# Fitting a nanobody to an anti-sigma factor antagonist

A lone tyrosine sits in a loop beside a mostly helical patch on our target, an anti-sigma factor antagonist from Cytophagales.

Target sequence: MKITQQSTESTLTLSLDGELDASSSVLLDTELSKPEILNNQKVLIDCRQLNYISSAGLGVFISHLQTFQDAGVKLVFFNMQDKVHNVFEILGLDSLMTIVPSEVEAVAV

Starting nanobody: QLQLVESGGGLVQAGGSLRLSCTASGSSDIMGWFRQGPGKEREFVAYIVEARGKTYYADSVKGRFTISRDNAKNTLYLQMNSLKSEDTAVYYCAALVDGDYYEIVWGKGTRVTVSS

Here is the predicted structure of the unmutated complex.
């Protein structure tokens, strides 16, 4: 899995390309754990090329929810493929996370 | 196939405590508790991500409920303290199962009634 990032003054976008499994989830966890990530107003997760997510990958996102909420940093997911989005819905995570269909909507959050 | 069996529900006075248990026939890295009050939709209570030692709670139970797991016994717990009448519900254990399709497995539920 490949993670690329683009920053503006107050927004960081992480683009996930490939499969988020037990080994690749360590890369994502490292990025989300950096102290400076909390200096952004928004952290956007571009899921267009995210083809698979394991329970370990879901665990990374769940593990960071409280920290982002406590710091007032919005964590927003966009471009989710239906198969990945369905997993979030089945687990009820769509009510705990901000998931929108497009980048335009993600920027407007 | 993963099976989940809840126990520990019952009648308790407001301000009291209960500990729910959920015995699993196998392992899952993500497990949680949900609840359904009379005439309401099922709502999230707590998650545990075992590999990372992380938990997440609904705002309505944060500070009062504690989720934990004993991996040697394949048992998930929910310690419920300072119970309120609005905590009255059927409590369900849930686990994520990886396979050809992702699915969530539910227990049959255990009833908690909080009287004033």
């Amino acid at each position: 899995m490949k993670i690329t990032q683009q920053s503006t003054e107050s927004t960081l976008t992480l683009s996930l390309d490939g499969e988020l499994d037990a080994s690749s989830s360590v890369l994502l966890d490292t990025e989300l754990s950096k102290p400076e990530i909390l200096n952004n107003q928004k952290v956007l997760i571009d899921c267009r090329q995210l083809n698979y997510i394991s329970s370990a990958g879901l665990g990374v996102f769940i593990s960071h929810l409280q920290t982002f909420q406590d710091a007032g940093v919005k964590l927003v997911f966009f471009n989710m493929q239906d198969k990945v989005h369905n997993v979030f819905e089945i687990l009820g995570l769509d009510s705990l996370m901000t998931i929108v269909p497009s980048e335009v909507e993600a920027v407007a959050v | 196939q993963l099976q989940l069996v809840e126990s520990g529900g019952g009648l308790v006075q407001a301000g009291g405590s209960l500990r729910l248990s959920c015995t699993a026939s196998g392992s899952s890295d993500i497990m949680g508790w949900f609840r359904q009050g009379p005439g309401k939709e099922r709502e999230f209570v707590a998650y545990i991500v075992e590999a990372r030692g992380k938990t997440y709670y609904a705002d309505s139970v944060k500070g009062r409920f504690t989720i934990s797991r004993d991996n040697a016994k394949n048992t998930l717990y929910l310690q419920m303290n300072s119970l309120k009448s609005e905590d009255t519900a059927v409590y369900y254990c849930a686990a994520l199962v990886d396979g050809d399709y992702y699915e969530i497995v539910w227990g049959k539920g255990t009833r908690v009634t909080v009287s004033s």

All structures and outcomes here are computed, and none has been confirmed by experiment. Each mutant is compared with the reference, the best design so far. Residues belong to the nanobody unless marked "target", and numbering is sequential along each chain.

## V49I+L96I

Problem: The starting design has no reliable docked position, so its contacts are unknown. Would V49I+L96I be a gain or a loss for binding?

Solution: A predicted loss. Both mutations are conservative, and the mutant's placement is too uncertain to explain the drop.

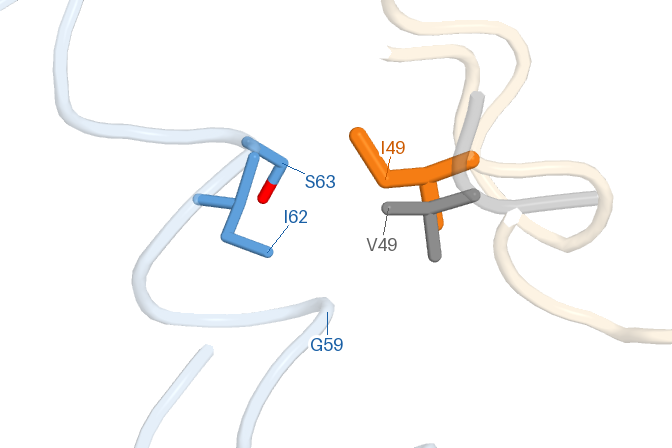
V49I near target G59, I62 and S63, with the old side chain gray, the new orange and the target's residues blue. The close-ups each come from a single predicted structure, whose polar contacts are dashed; the description keeps to bonds found in a majority of the models.

## Y47Q+Y56L

Problem: Is Y47Q+Y56L, which removes two aromatic rings, a stronger or weaker binder than the reference?

Solution: Weaker, by prediction. With no dependable complex, neither mutation can be singled out.

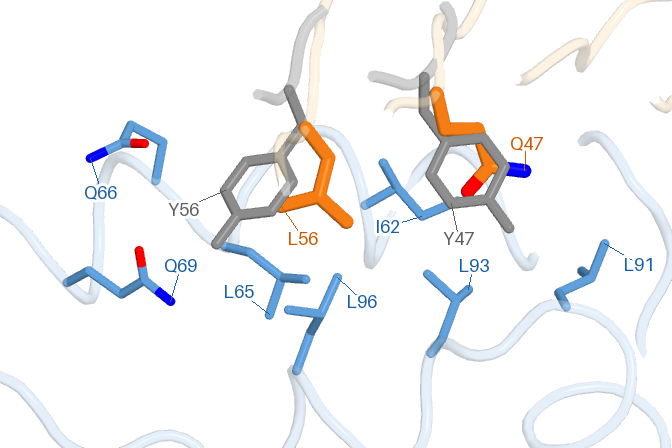
Y47Q+Y56L with target I62, L65, L91, L93 and L96.

## V49I

Problem: How would you describe the impact on binding of V49I alone, one extra carbon?

Solution: Most likely negative, as modelled. Isoleucine loses even without L96I, though the docking remains too unsettled to say why.

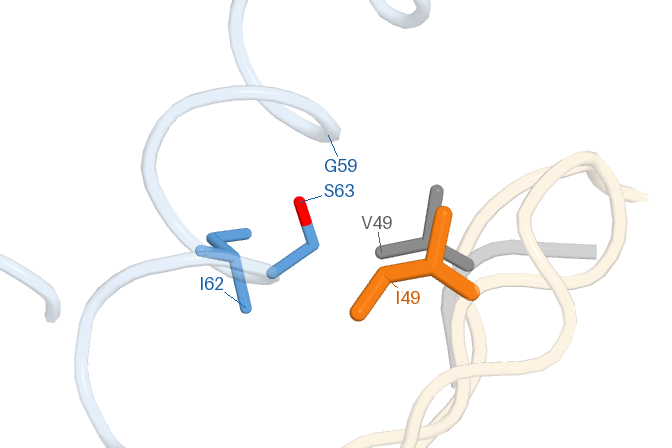
V49I beside target G59, I62 and S63.

## R52Y

Problem: Would R52Y, trading a positive charge for an aromatic ring, be a gain or a loss?

Solution: A computed loss, with no trustworthy contacts to interpret.

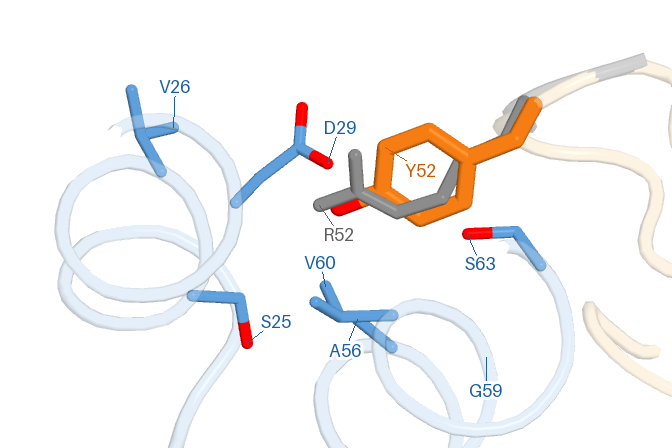
R52Y near target D29, V60 and S63.

## V49N+K54G

Problem: V49N+K54G makes one side chain polar and deletes another. Is it stronger or weaker than the reference?

Solution: Predicted to be weaker. It too finds no clear placement, so the starting design stays.

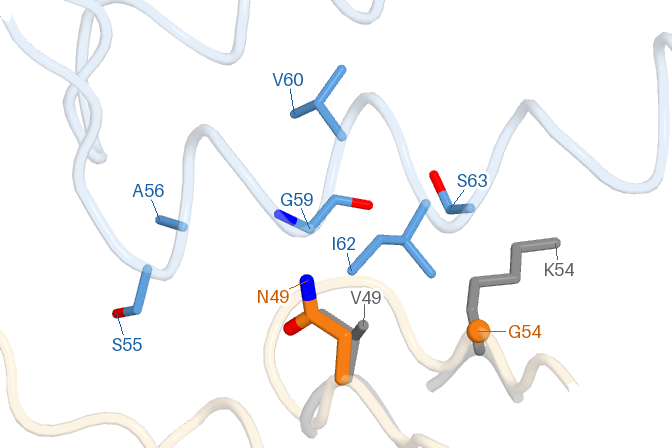
V49N+K54G with target G59, I62 and S63.

## K54S+Y56L

Problem: K54S+Y56L shortens two side chains and removes a charge. What is its impact on binding?

Solution: Strongly positive in the prediction, and this becomes the reference. The nanobody now docks convincingly: S54 hydrogen-bonds to target S63, and L56 nestles against target I62, L65 and L96. Leucine plausibly suits that greasy patch, but Y56L lost when paired with Y47Q, so the credit here belongs to the pair.

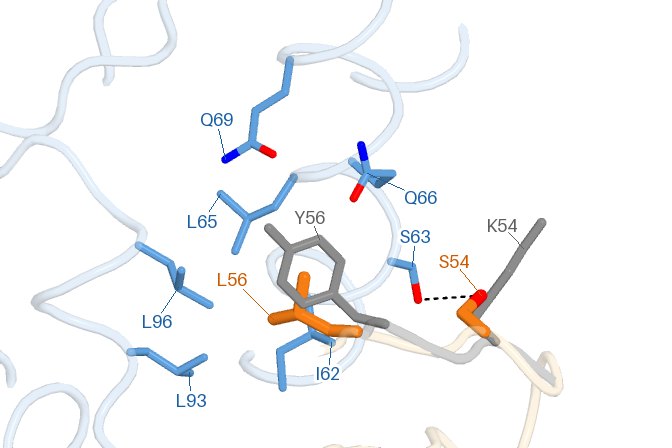
K54S+Y56L with target I62, S63, L65 and L96.

## Y102I

Problem: Y102 hydrogen-bonds to the backbone of target I53 and S54 and also touches target L58 and V87. Would Y102I be a gain or a loss?

Solution: A large predicted gain, carried forward. I102 gives up those bonds and lies against target S54, S55, L58 and V87, while the G99 backbone bonds to target Y52. A compact hydrophobic side chain apparently fits better, even though I30 and I104 each lose some contact.

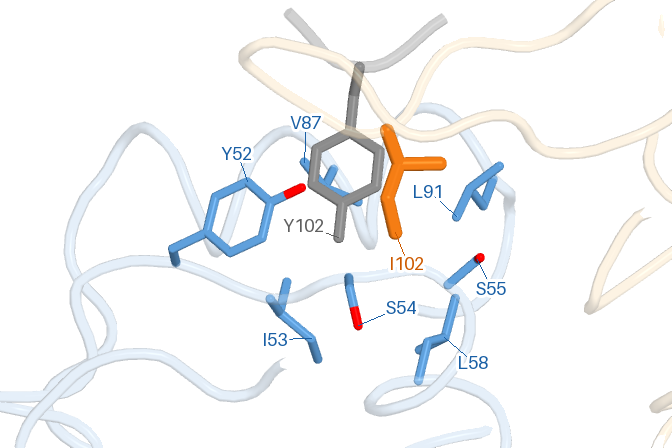
Y102I among target I53, S54, S55, L58 and V87.

## A51L+L96I

Problem: A51 makes no consistent contact, and L96 rests on target L91. Is A51L+L96I stronger or weaker than the reference?

Solution: Stronger, as modelled, and both mutations are kept. L51 reaches target V60, I96 retains target L91, and I30 and Y47 pick up target I62. The added hydrophobic contact may outweigh the hydrogen bonds lost from S54 and G99.

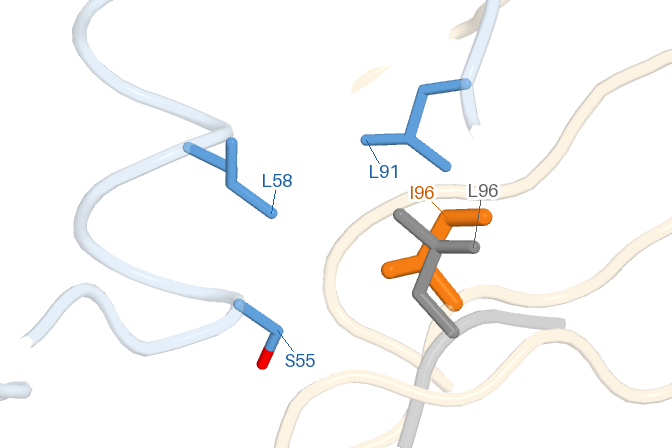
L96I with target S55, L58 and L91.

## R52L+D98H

Problem: R52 forms a salt bridge with target D29, and D98 hydrogen-bonds to target S55, both side chain and backbone. How does R52L+D98H affect binding?

Solution: The expected impact is strongly negative. L52 only grazes target S63, and H98 scarcely meets target S55. Losing both polar anchors is the likely cause.

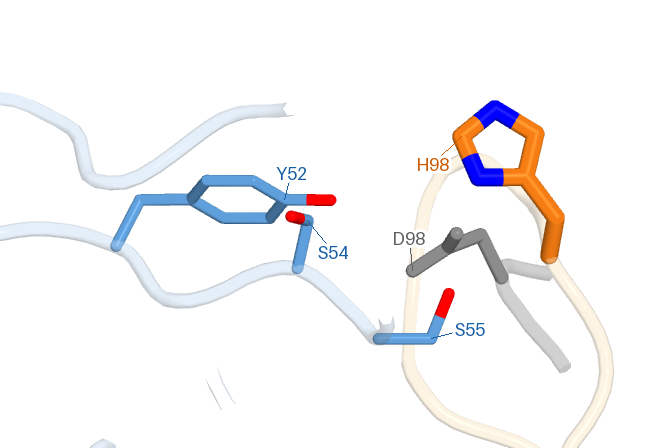
D98H beside target Y52, S54 and S55.

## D98G+Y101F

Problem: D98 holds target S55, while Y101 leans on target Y52, I53 and V87. Would D98G+Y101F be a gain or a loss?

Solution: A predicted loss. Neither new residue keeps a steady contact. Glycine cannot replace aspartate's side-chain bonds, though the missing tyrosine hydroxyl may also matter.

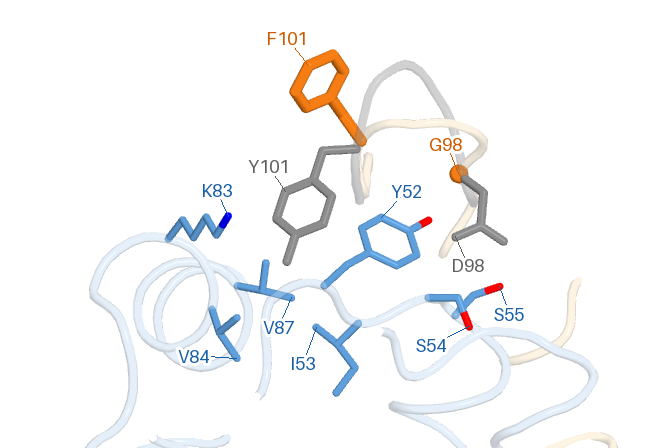
D98G+Y101F with target Y52, I53, S55 and V87.

## Y47W+I102R

Problem: Y47 touches target I62, L91 and L93, and I102 meets target S54, S55, L58 and V87. Is Y47W+I102R stronger or weaker than the reference?

Solution: Far weaker, by prediction. W47 keeps tyrosine's hydrogen bond to the target L91 backbone but loses target I62 and L93. R102 bonds to the target I53 backbone but leaves target S55 and L58. Extra bulk and charge probably suit these largely nonpolar surfaces poorly.

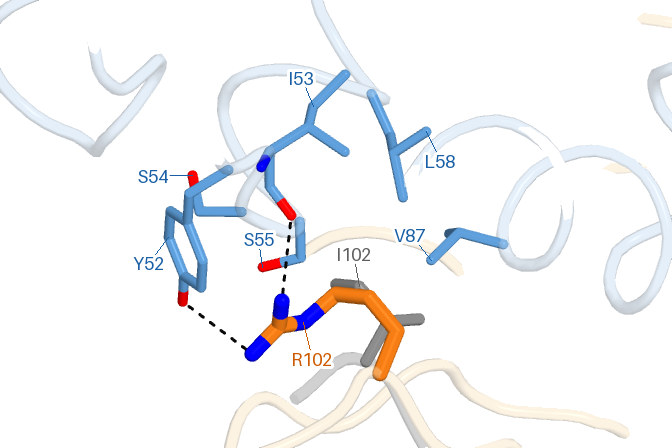
I102R with target I53, S54, L58 and V87.

## V49E+R52Y

Problem: V49 sits against target G59 and I62, and R52 pairs with target D29. How would you describe the impact of V49E+R52Y?

Solution: Most likely negative, as computed. E49 shifts to target I62 and S63, Y52 hydrogen-bonds to target D29, and L51 loses target V60. A neutral hydrogen bond may be a poor substitute for the charge pair.

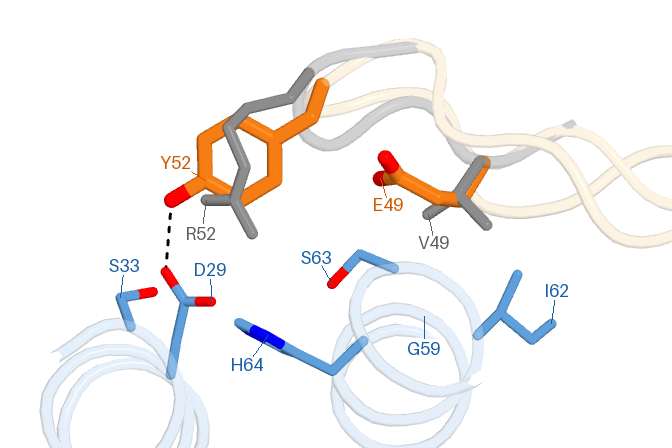
V49E+R52Y with target D29, G59, I62 and S63.

## I30L+L56Y

Problem: I30 covers target L58, G59 and I62, and L56 covers target I62, L65 and L96. Would I30L+L56Y be a gain or a loss?

Solution: A large modelled loss. L30 keeps only target I62, while Y56 exchanges that residue for target Q66. Contacts from D29, Y47 and L51 also drop away, suggesting that the new shapes disturb the wider fit.

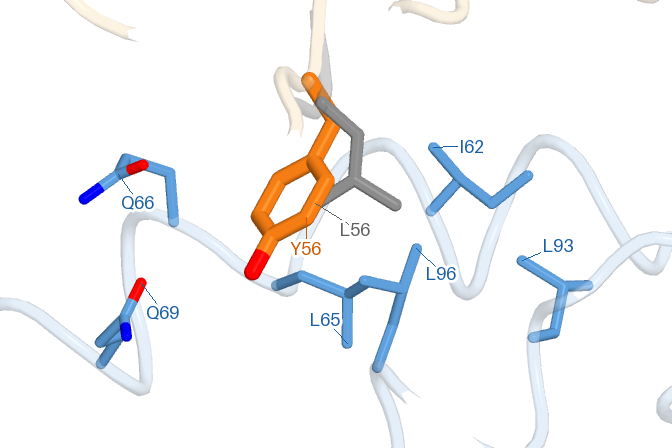
L56Y near target I62, L65, Q66 and L96.

## L56Y+I102Y

Problem: L56 and I102 occupy the patches around target I62 and V87, respectively. Is L56Y+I102Y stronger or weaker than the reference?

Solution: Predicted to be much weaker. Y56 again misses target I62, while Y102 bonds to the backbone of target I53, S54 and S55. Those bonds look attractive, but the result agrees with the earlier preference for isoleucine at 102.

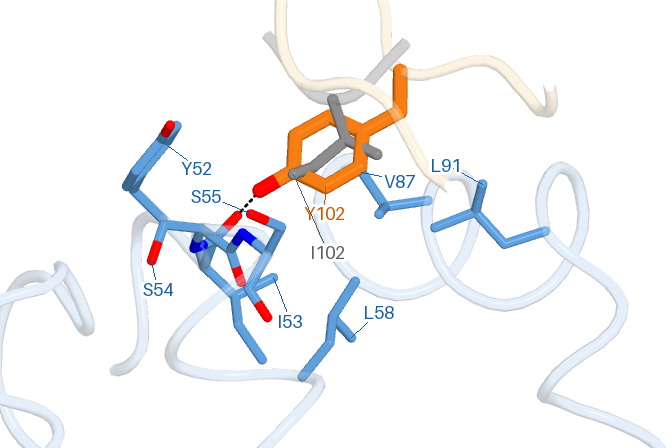
I102Y among target I53, S54, S55, V87 and L91.

## I30T+L51K

Problem: I30 contacts target L58, G59 and I62, and L51 contacts target V60. What is the impact of I30T+L51K?

Solution: Negative, the prediction suggests. T30 merely brushes the target, and K51 finds no lasting partner. Polar side chains probably cover this nonpolar stretch of helix less well.

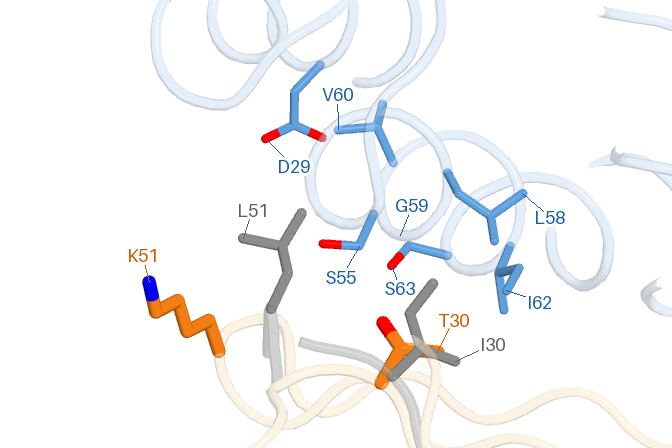
I30T+L51K with target L58, G59, V60 and I62.

## D29P

Problem: The nanobody's own D29 hydrogen-bonds to target S55. Would D29P be a gain or a loss?

Solution: Neither, as modelled, so the reference stays. P29 rests on target S55 and A56 without the bond, which is perhaps dispensable or offset by the new packing.

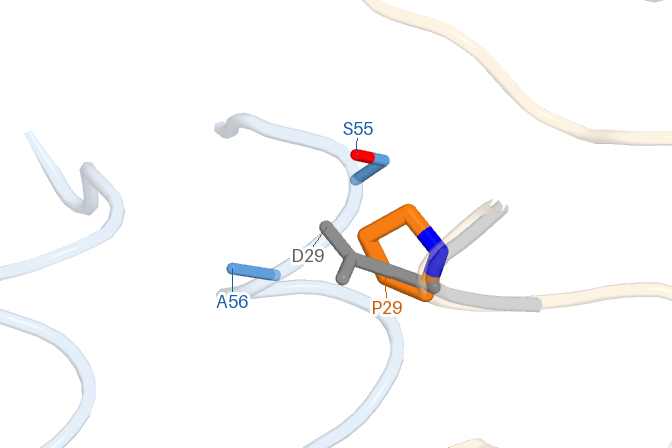
D29P beside target S55 and A56.

## D29N

Problem: D29N removes the charge from that same partner of target S55. Is this mutant stronger or weaker than the reference?

Solution: Neither: it is predicted to be about on par and is not kept. N29 preserves the hydrogen bond, so the charge seems to matter little.

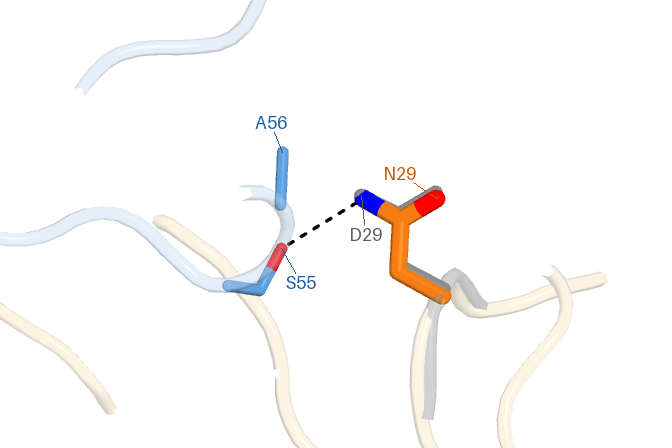
D29N beside target S55 and A56.

## R52Y+I104T

Problem: R52 bridges to target D29, and I104 lies against target I90 and L91. How would you describe the impact of R52Y+I104T?

Solution: Most likely negative, by prediction. Y52 spreads over target D29, G59, V60 and S63 without a salt bridge, and T104 hardly reaches target L91. Lost charge pairing and lost hydrophobic contact could both contribute.

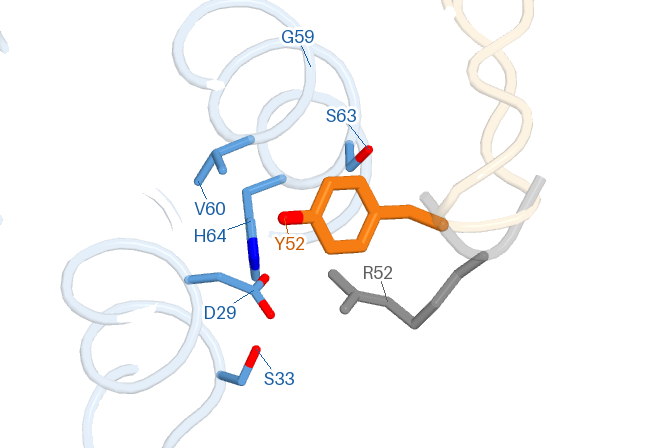
R52Y with target D29, G59, V60 and S63.

## The best design

The best design carries A51L+K54S+Y56L+L96I+Y102I. It has a confidently modelled interface and is predicted to bind far better than the start.

Final sequence: QLQLVESGGGLVQAGGSLRLSCTASGSSDIMGWFRQGPGKEREFVAYIVELRGSTLYADSVKGRFTISRDNAKNTLYLQMNSLKSEDTAVYYCAAIVDGDYIEIVWGKGTRVTVSS

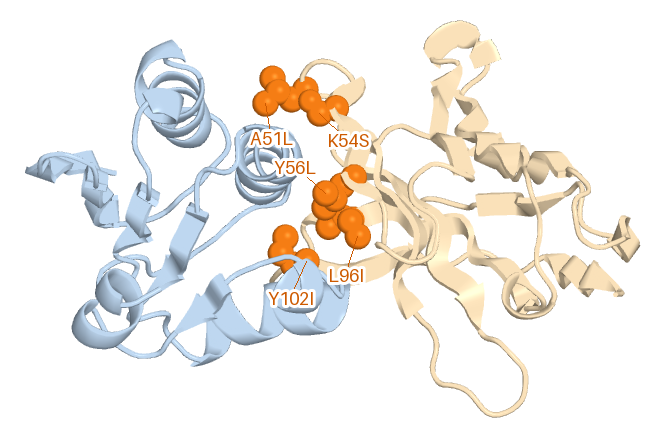
The final complex, with the target pale blue, the nanobody pale orange and side chains changed from the start as orange spheres.

## What this target wants

The predictions favor aliphatic side chains over the target's helices: I30, V49 and L56 around target I62, L51 on target V60, I96 and I104 on target L91, and I102 against target L58 and V87. Of the mutations kept, only Y102I is tested alone. Tyrosines have a place too, with Y47 spanning target I62, L91 and L93, and Y101 meeting target Y52.

They also favor two polar anchors, a positive R52 facing target D29 and a hydrogen-bonding D98 at target S55. Position 54 does well with a small serine, and nanobody position 29 tolerates proline or asparagine.

The predictions disfavor removing those anchors, putting polar residues at 30, 49, 51 or 104, and adding bulk at 47, 49, 56 or 102, although most of that evidence comes from paired mutations. At 102 especially, a compact hydrophobic fit appears to be worth more than extra hydrogen bonds.